Scientist: The target is the bacterial cell division protein ZapA: MSNITIEINNREFLIACPDGEEERVLKLAERFSERVSKISERLNDLDHQRLFLIAGIEAEEDNQNILESQGIEQSTRRLKKILERLEKVE

The starting nanobody, numbered sequentially along its chain, is: QVQLVESGGGLVQAGGSLRLSCAASGIPSDSYARAWYRQDPGKQRALVARISSGSILYYDDSVKGRFTISRDNAKNTVHLQMNSLKPEDTAVYYCNAYNPGTDEEYWGQGTQVTVSS

This is the structural model for those sequences.
Amino acid sequence: MSNITIEINNREFLIACPDGEEERVLKLAERFSERVSKISERLNDLDHQRLFLIAGIEAEEDNQNILESQGIEQSTRRLKKILERLEKVE
Amino acid sequence: QVQLVESGGGLVQAGGSLRLSCAASGIPSDSYARAWYRQDPGKQRALVARISSGSILYYDDSVKGRFTISRDNAKNTVHLQMNSLKPEDTAVYYCNAYNPGTDEEYWGQGTQVTVSS
């Protein structure tokens, strides 16, 4: 077990990682950081909790889209509903 | 055409220092993660240090406090400062570039580092 330090949206996180999995985890973190950056460009002034929540939901939506083999259209509909719910939270 | 060119390897005595450099061409300087790997004879390449475009830094436990990875985006170059070298650091070191958005990955041809006791 080793610890890796990652930085996403100017915040540092320490993640425990099984030995030998460091490269895999780092590549996943880099992909997630890319997603966070793209969302931040689209949606101004979100706090980091909401930004990471949206990024996590988008990642889950992409995963379900792959499993379904039905295409992307369902993902857009689900994401739209999630954003509407987040906008109600102050 | 993408090229990664390593330099700065060589022979050094234990306790000495080397600075590896990796100049890239054919890729943007700010969208790729850059890394140094090492390969021991008969083994798979192992990650030594990594620096991403998003400021993620990683060092293998065996090199923490002795090695420092840095990047110069203006020159599209990444460096590995290797201090307090040990005979166990002897290996071929490879430079790597990875685009997390496209999953494209590129490798240099490697540079030999030899640390004598």
């Amino acid at each position: 077990m080793s610890n890796i330090t990652i930085e996403i949206n100017n915040r540092e996180f320490l993640i425990a990682c099984p030995d030998g999995e460091e490269e895999r985890v780092l590549k996943l973190a880099e992909r997630f950081s890319e997603r966070v950056s793209k969302i931040s460009e689209r949606l101004n002034d979100l706090d980091h909790q909401r930004l990471f929540l949206i990024a996590g939901i988008e990642a889950e939506e992409d995963n379900q889209n792959i499993l379904e083999s039905q295409g992307i259209e369902q993902s857009t509909r689900r994401l739209k509903k999630i954003l509407e719910r987040l906008e109600k939270v102050e | 055409q993408v090229q990664l060119v390593e330099s700065g390897g060589g022979l050094v005595q234990a306790g000495g220092s080397l600075r590896l450099s990796c100049a890239a061409s054919g890729i943007p300087s700010d969208s790729y993660a850059r890394a140094w790997y090492r390969q021991d004879p008969g083994k798979q390449r192992a990650l030594v240090a990594r620096i991403s475009s998003g400021s993620i830094l990683y060092y293998d436990d065996s090199v923490k406090g002795r090695f420092t990875i840095s990047r110069d985006n203006a020159k599209n170059t990444v460096h590995l400062q290797m201090n307090s070298l040990k005979p166990e650091d002897t290996a071929v070191y490879y430079c790597n570039a990875y685009n997390p958005g496209t999953d494209e990955e590129y490798w240099g041809q490697g540079t030999q580092v030899t640390v004598s006791s």

Colleague: All structures and outcomes here are computational predictions, and none comes from an assay.

Scientist: The first variant is Y58I, in the nanobody's CDR2 loop. Y58 rests against the target's I4, E22 and L26. What happens with isoleucine?

Colleague: Predicted binding is reduced, and the model cannot place the variant reliably. The broad tyrosine ring probably bridges the target's strand and helix in a way that a short, branched side chain cannot. The starting design remains the parent sequence.

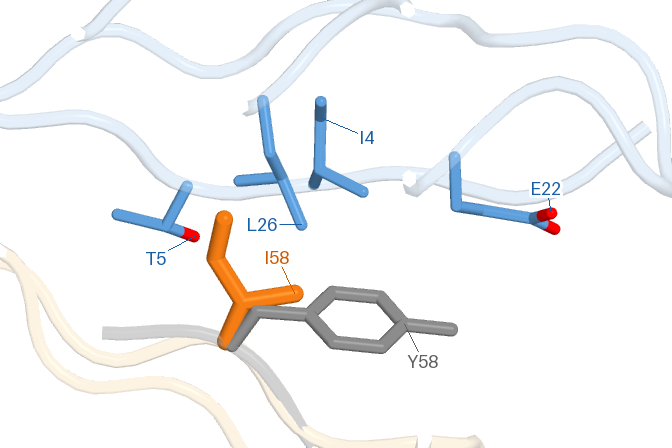
Y58I overlaid on the parent's pose near target I4, E22 and L26, with the old side chain gray, the new one orange and target residues blue. Here and below, any dashes link polar atoms that lie close in one sampled model; the text follows the consensus of the predictions, so the two can differ.

Scientist: Next come G54K in CDR2 and T102Q in CDR3. G54 only grazes the target's E7, and T102 has no lasting contact.

Colleague: This variant is a better predicted binder and becomes the parent sequence. K54 lies against E7 and forms a salt bridge with it, while Q102 makes no consistent contact. The binder's P100 loses a backbone hydrogen bond to the target's R31. The new charge pair is a plausible explanation for the gain, but this variant cannot separate the two changes.

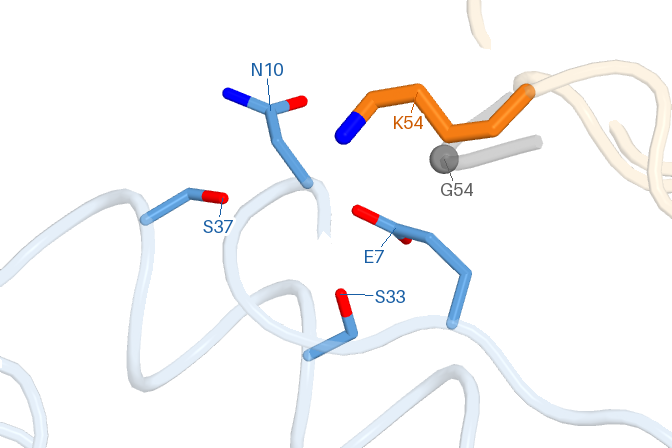
G54K with target E7, N10, S33 and S37.

Scientist: What about G101L in CDR3? The glycine just brushes the target's E34 and K38.

Colleague: Predicted binding is essentially unchanged, so the parent keeps glycine. Leucine settles against K38, which suggests there is room for a side chain here, although that contact seems to add little.

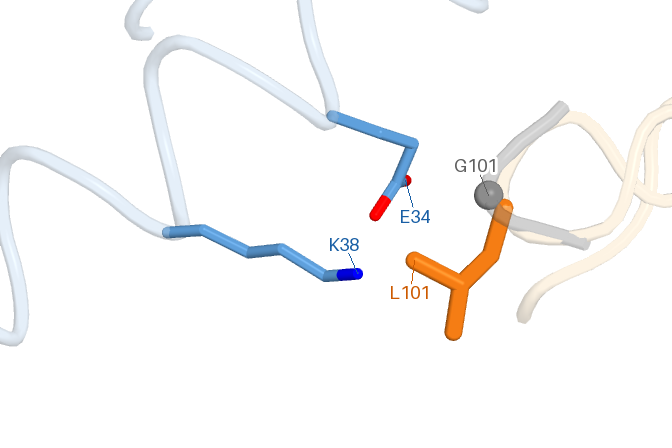
G101L with target E34 and K38.

Scientist: Suppose Y58F is combined with Y98K. Y58 covers the target's I4, E22 and L26, and Y98, in CDR3, leans on its K27.

Colleague: The pair is predicted to be very damaging, with no dependable binding arrangement, and is dropped. Lysine at 98 could repel K27, and phenylalanine lacks the tyrosine hydroxyl. Either change, or both, could be responsible.

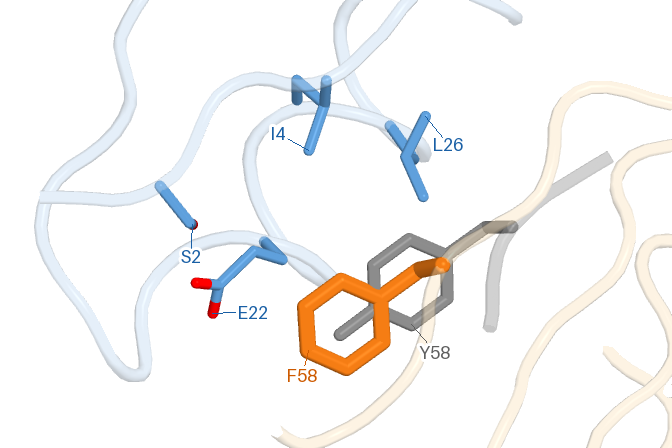
Y58F with target S2, I4, E22 and L26.

Scientist: And Y98H alone, changing the ring that meets the target's K27?

Colleague: Predicted binding is improved, and H98 joins the parent sequence. Histidine still touches K27, but its surroundings shift. The binder's P100 regains its backbone hydrogen bond to R31. Its R50 leaves L26 and approaches the like-charged K27, and its D103 loses contact with R31, including a salt bridge. The smaller ring may let CDR3 sit better, though these mixed contacts don't clearly explain the gain.

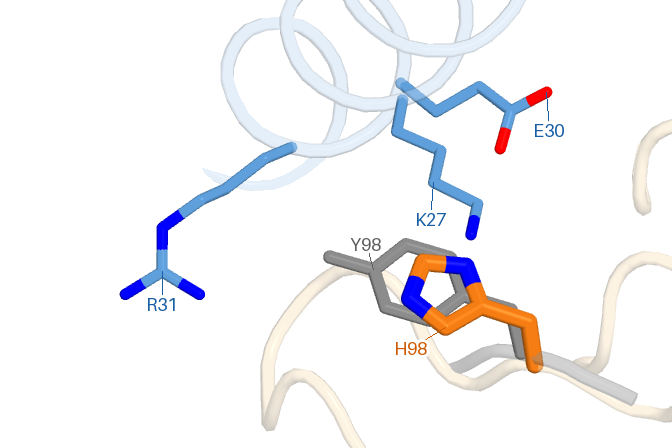
Y98H with target K27, E30 and R31.

Scientist: Now take R50S with I56V, both in CDR2. R50 forms a salt bridge with the target's E30 and lies against K27, while I56 contacts its strand residues T5, E7 and E12.

Colleague: The variant is a much poorer predicted binder, without a trustworthy placement, so neither change is kept. Serine cannot supply the salt bridge, and valine offers the strands less surface. Their separate effects are unknown.

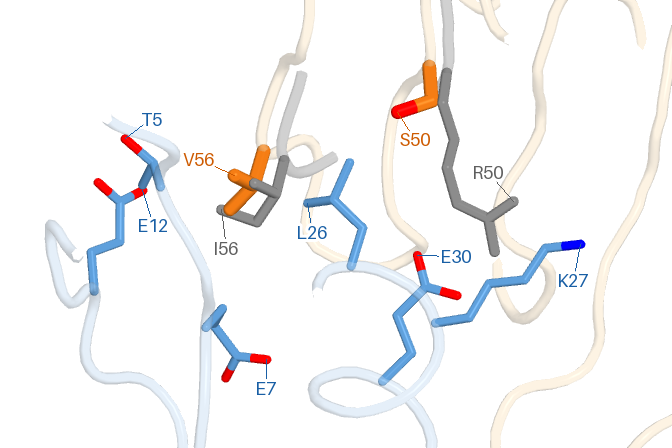
R50S and I56V with target T5, E7, E12, L26, K27 and E30.

Scientist: How does R50Y fare, putting a ring where arginine pairs with the target's E30?

Colleague: It is far less likely to bind, by the model, which finds no convincing complex. Tyrosine is large and can form hydrogen bonds, but it has no positive charge. That points to the E30 salt bridge as important enough to outweigh arginine's closeness to K27. R50 stays.

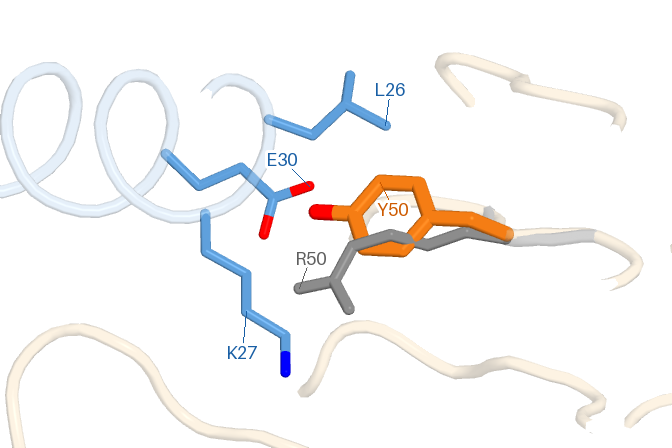
R50Y overlaid on the parent's pose near target L26, K27 and E30.

Scientist: Then R50I, replacing that same arginine beside the target's K27 and E30?

Colleague: Predicted binding is sharply reduced, and the docking is again uncertain. A short hydrophobic side chain would presumably leave E30 without its charged partner. The parent is unaltered.

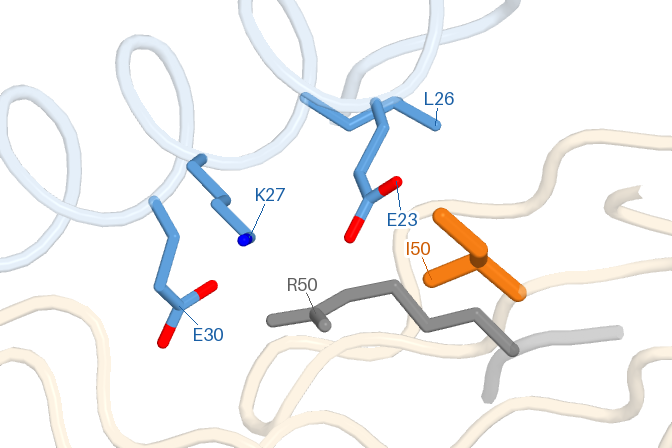
R50I with target E23, L26, K27 and E30.

Scientist: In CDR3, P100 sits against the target's E30 and R31, and its backbone hydrogen-bonds to R31. What does P100N do?

Colleague: It is predicted to be highly damaging and is set aside, with no well-defined complex to inspect. Proline restricts the backbone, so it may hold the loop in a shape that fits the helix. Asparagine would relax that restraint.

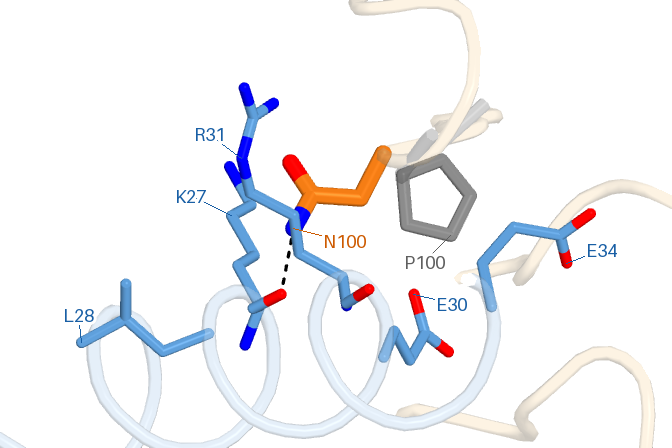
P100N with target K27, E30, R31 and E34.

Scientist: Another variant pairs S52R in CDR2 with P100R. S52 lightly touches the target's E30, and P100 meets both E30 and R31.

Colleague: This is a far poorer predicted binder that the model cannot position with confidence. Arginines might suit E30 in principle, but they could crowd the binder's R50 or repel the target's R31, and the proline is gone too. The loss can't be assigned to either change, and both are discarded.

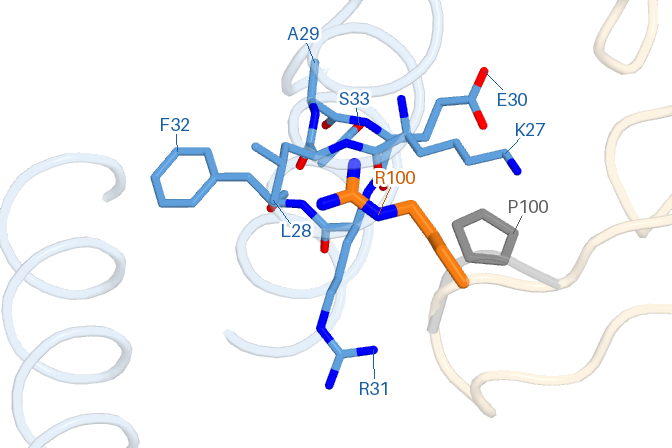
P100R overlaid on the parent's pose near target K27, E30 and R31.

Scientist: What if H98, which rests on the target's K27, is changed by H98M?

Colleague: Predicted binding is greatly reduced, so histidine stays. Methionine still reaches K27, but the binder's R50 moves from K27 back to L26, and its K54 loses the salt bridge to E7. Merely touching K27 is apparently not enough. A compact ring here may help position the rest of the interface.

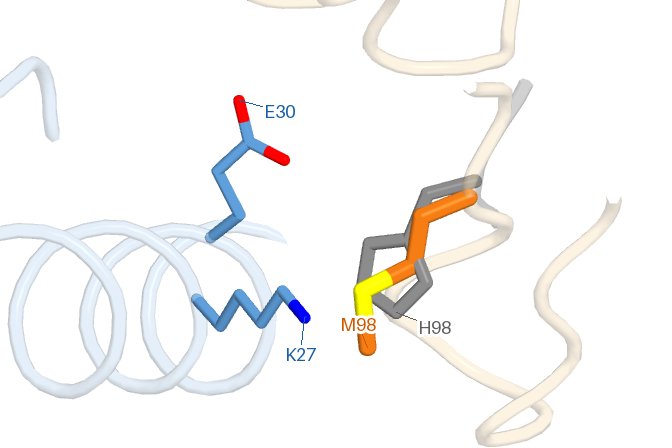
H98M with target K27 and E30.

Scientist: Consider R50N together with G101L. R50 pairs with the target's E30, and in this parent G101 makes backbone hydrogen bonds to R31 and E34.

Colleague: By the model, binding becomes much less likely, and no reliable arrangement emerges. Neither change goes forward. R50N is the stronger suspect, since other replacements of R50 are damaging on their own and G101L is tolerated alone, albeit in an earlier parent.

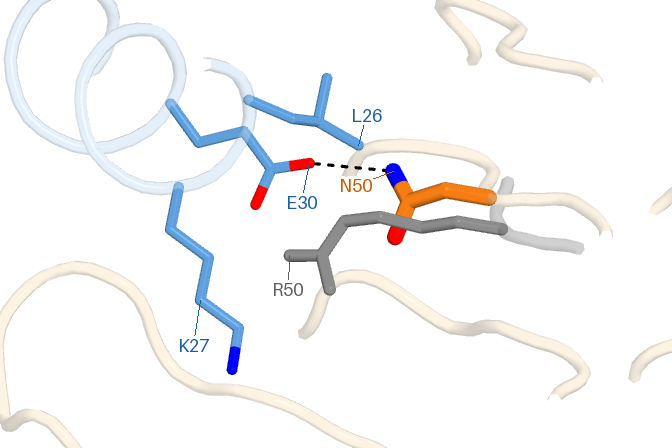
R50N with target L26, K27 and E30.

Scientist: How about Y58K with E105L? Y58 lies over the target's I4, E22 and L26, and E105, in CDR3, forms a salt bridge with its K27.

Colleague: Predicted binding is severely reduced, leaving the placement in doubt, and the parent stands. The variant gives up an aromatic surface and a charge pair at once. Both losses could matter, but their shares can't be told apart.

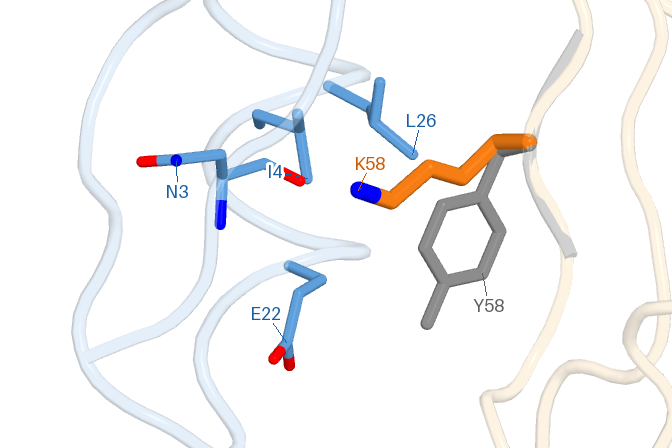
Y58K overlaid on the parent's pose near target I4, E22 and L26.

Scientist: K54 lies along the target's E7 and forms a salt bridge with it. What is the result of K54F?

Colleague: The change is predicted to be strongly damaging, with no credible docking, and lysine is retained. Phenylalanine offers a carboxylate neither a positive charge nor a hydrogen bond donor. This supports the idea that K54 contributes through its pairing with E7.

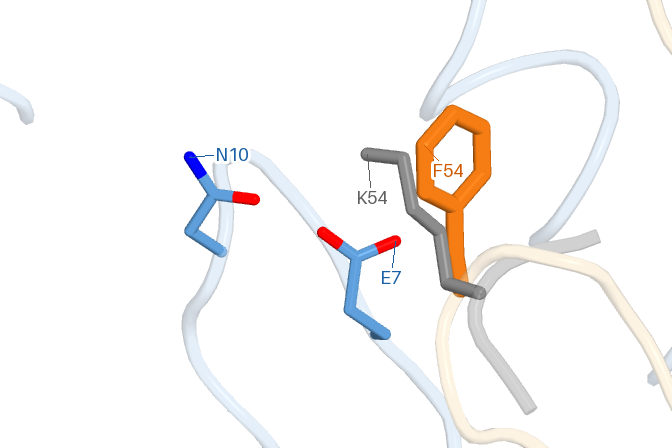
K54F overlaid on the parent's pose near target E7 and N10.

Scientist: And P100F, in place of the proline against the target's E30 and R31?

Colleague: That makes a much poorer predicted binder, whose position the model cannot settle. With both asparagine and phenylalanine unfavorable on their own, proline's compact shape and fixed backbone probably matter more than polarity. P100 remains.

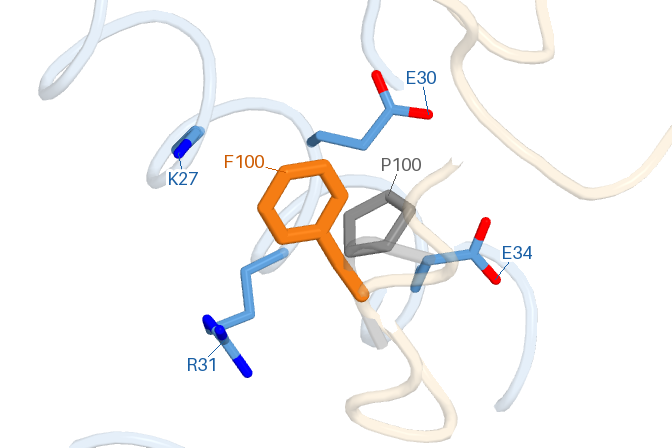
P100F with target K27, E30, R31 and E34.

Scientist: What does K54H do to the binder, given the lysine's salt bridge with the target's E7?

Colleague: Predicted binding is reduced, though less steeply than with phenylalanine. Histidine keeps contact with E7 and forms a hydrogen bond to it. Being mostly uncharged at neutral pH, it seems to replace only part of what lysine provides. The parent keeps K54.

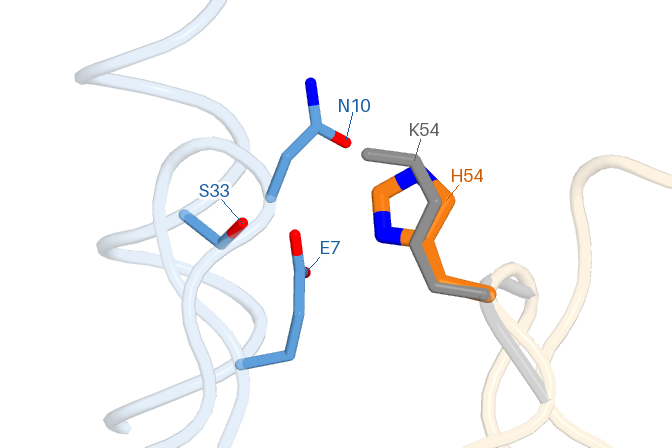
K54H with target E7, N10 and S33.

Scientist: Then K54Y, offering the target's E7 a hydroxyl instead of the lysine's charge?

Colleague: The variant is far less likely to bind, by the model, and has no secure placement, so it is dropped. Tyrosine can donate a hydrogen bond, but its long, rigid side chain may not aim the hydroxyl at E7. A flexible, positive side chain appears to suit this spot best.

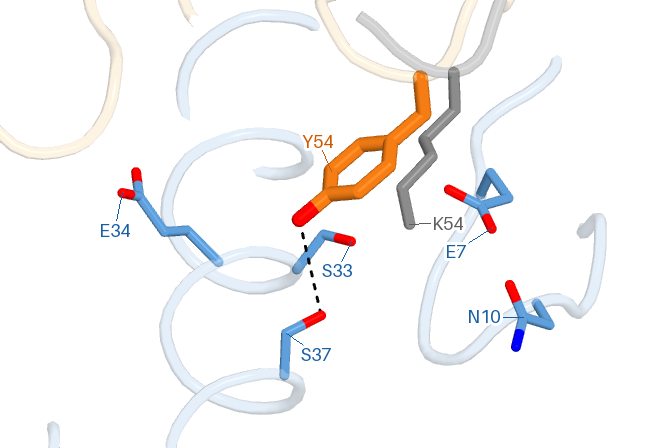
K54Y with target E7, N10, S33, E34 and S37.

Scientist: Next is Y58R with P100S. Y58 contacts the target's I4, E22 and L26, while P100 contacts E30 and R31.

Colleague: Together they are predicted to be very damaging, and the complex is poorly defined. Both positions are sensitive to single changes, so lost ring contacts and a looser loop could each contribute. The parent sequence stays as it is.

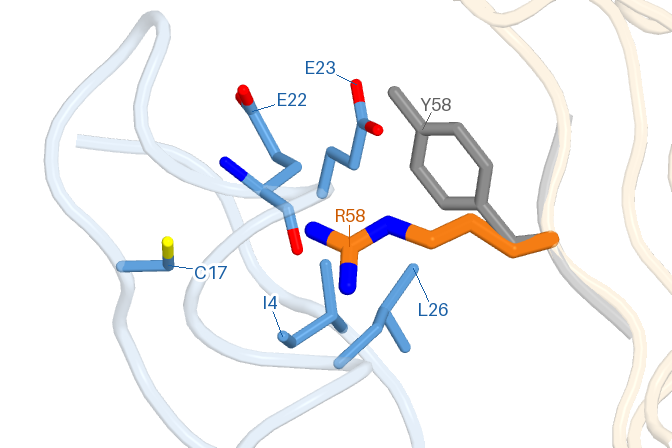
Y58R and its target neighbors I4, E22, E23 and L26, overlaid on the parent's pose.

Scientist: What about G101W? The glycine's backbone hydrogen-bonds to the target's R31 and E34.

Colleague: It is predicted to be advantageous and is carried forward. W101 keeps the backbone bond to R31, loses the one to E34, and spreads across R31, E34, R35 and K38. Although these residues are charged, their side chains have hydrocarbon stretches that a flat indole can lie against. That wider coverage may be why tryptophan helps where leucine, in an earlier parent, makes little difference.

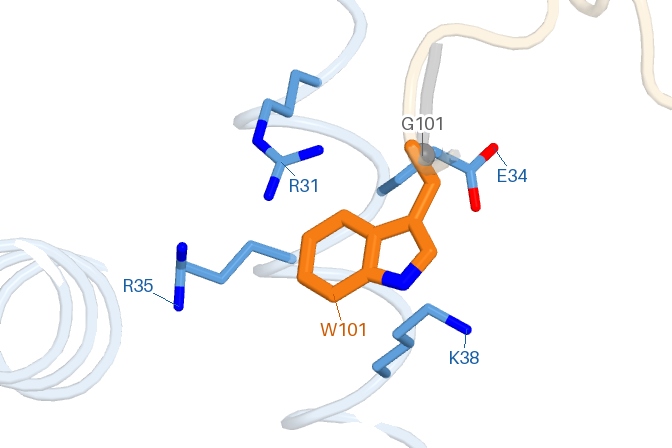
G101W with target R31, E34, R35 and K38.

Scientist: Which design is best overall?

Colleague: The one carrying G54K, Y98H, G101W and T102Q. It is a far better predicted binder than the start, with moderate confidence in the modelled interface. Its sequence is: QVQLVESGGGLVQAGGSLRLSCAASGIPSDSYARAWYRQDPGKQRALVARISSKSILYYDDSVKGRFTISRDNAKNTVHLQMNSLKPEDTAVYYCNAHNPWQDEEYWGQGTQVTVSS

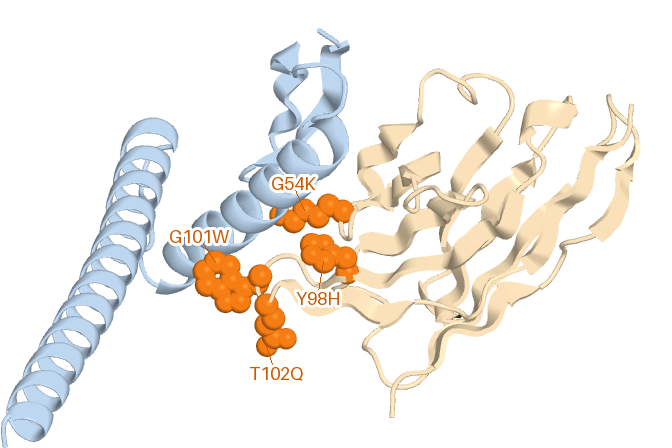
The final complex, with the target pale blue, the binder pale orange and the side chains that differ from the start as orange spheres.

Scientist: So what does this target want from a binder?

Colleague: The predictions favor positive side chains placed against particular target glutamates: R50 at E30 on the helix and K54 at E7 on the strand. They favor tyrosine at binder position 58, spanning I4, E22 and L26. In CDR3 they favor a compact histidine at 98 against K27, proline at 100 against E30, and a broad tryptophan at 101 along the helix from R31 to K38.

The binder's Y37 and L47 also meet E23, S52 touches E30, I56 covers the strands, and E105 pairs with K27. None of these is changed alone, so their importance is less certain, as is any role for Q102.

The predictions argue against removing the charge at 50 or 54, replacing the proline, or trading the rings at 58 and 98 for aliphatic side chains. Added bulk is favored at 101, where it can lie along the helix without displacing a salt bridge.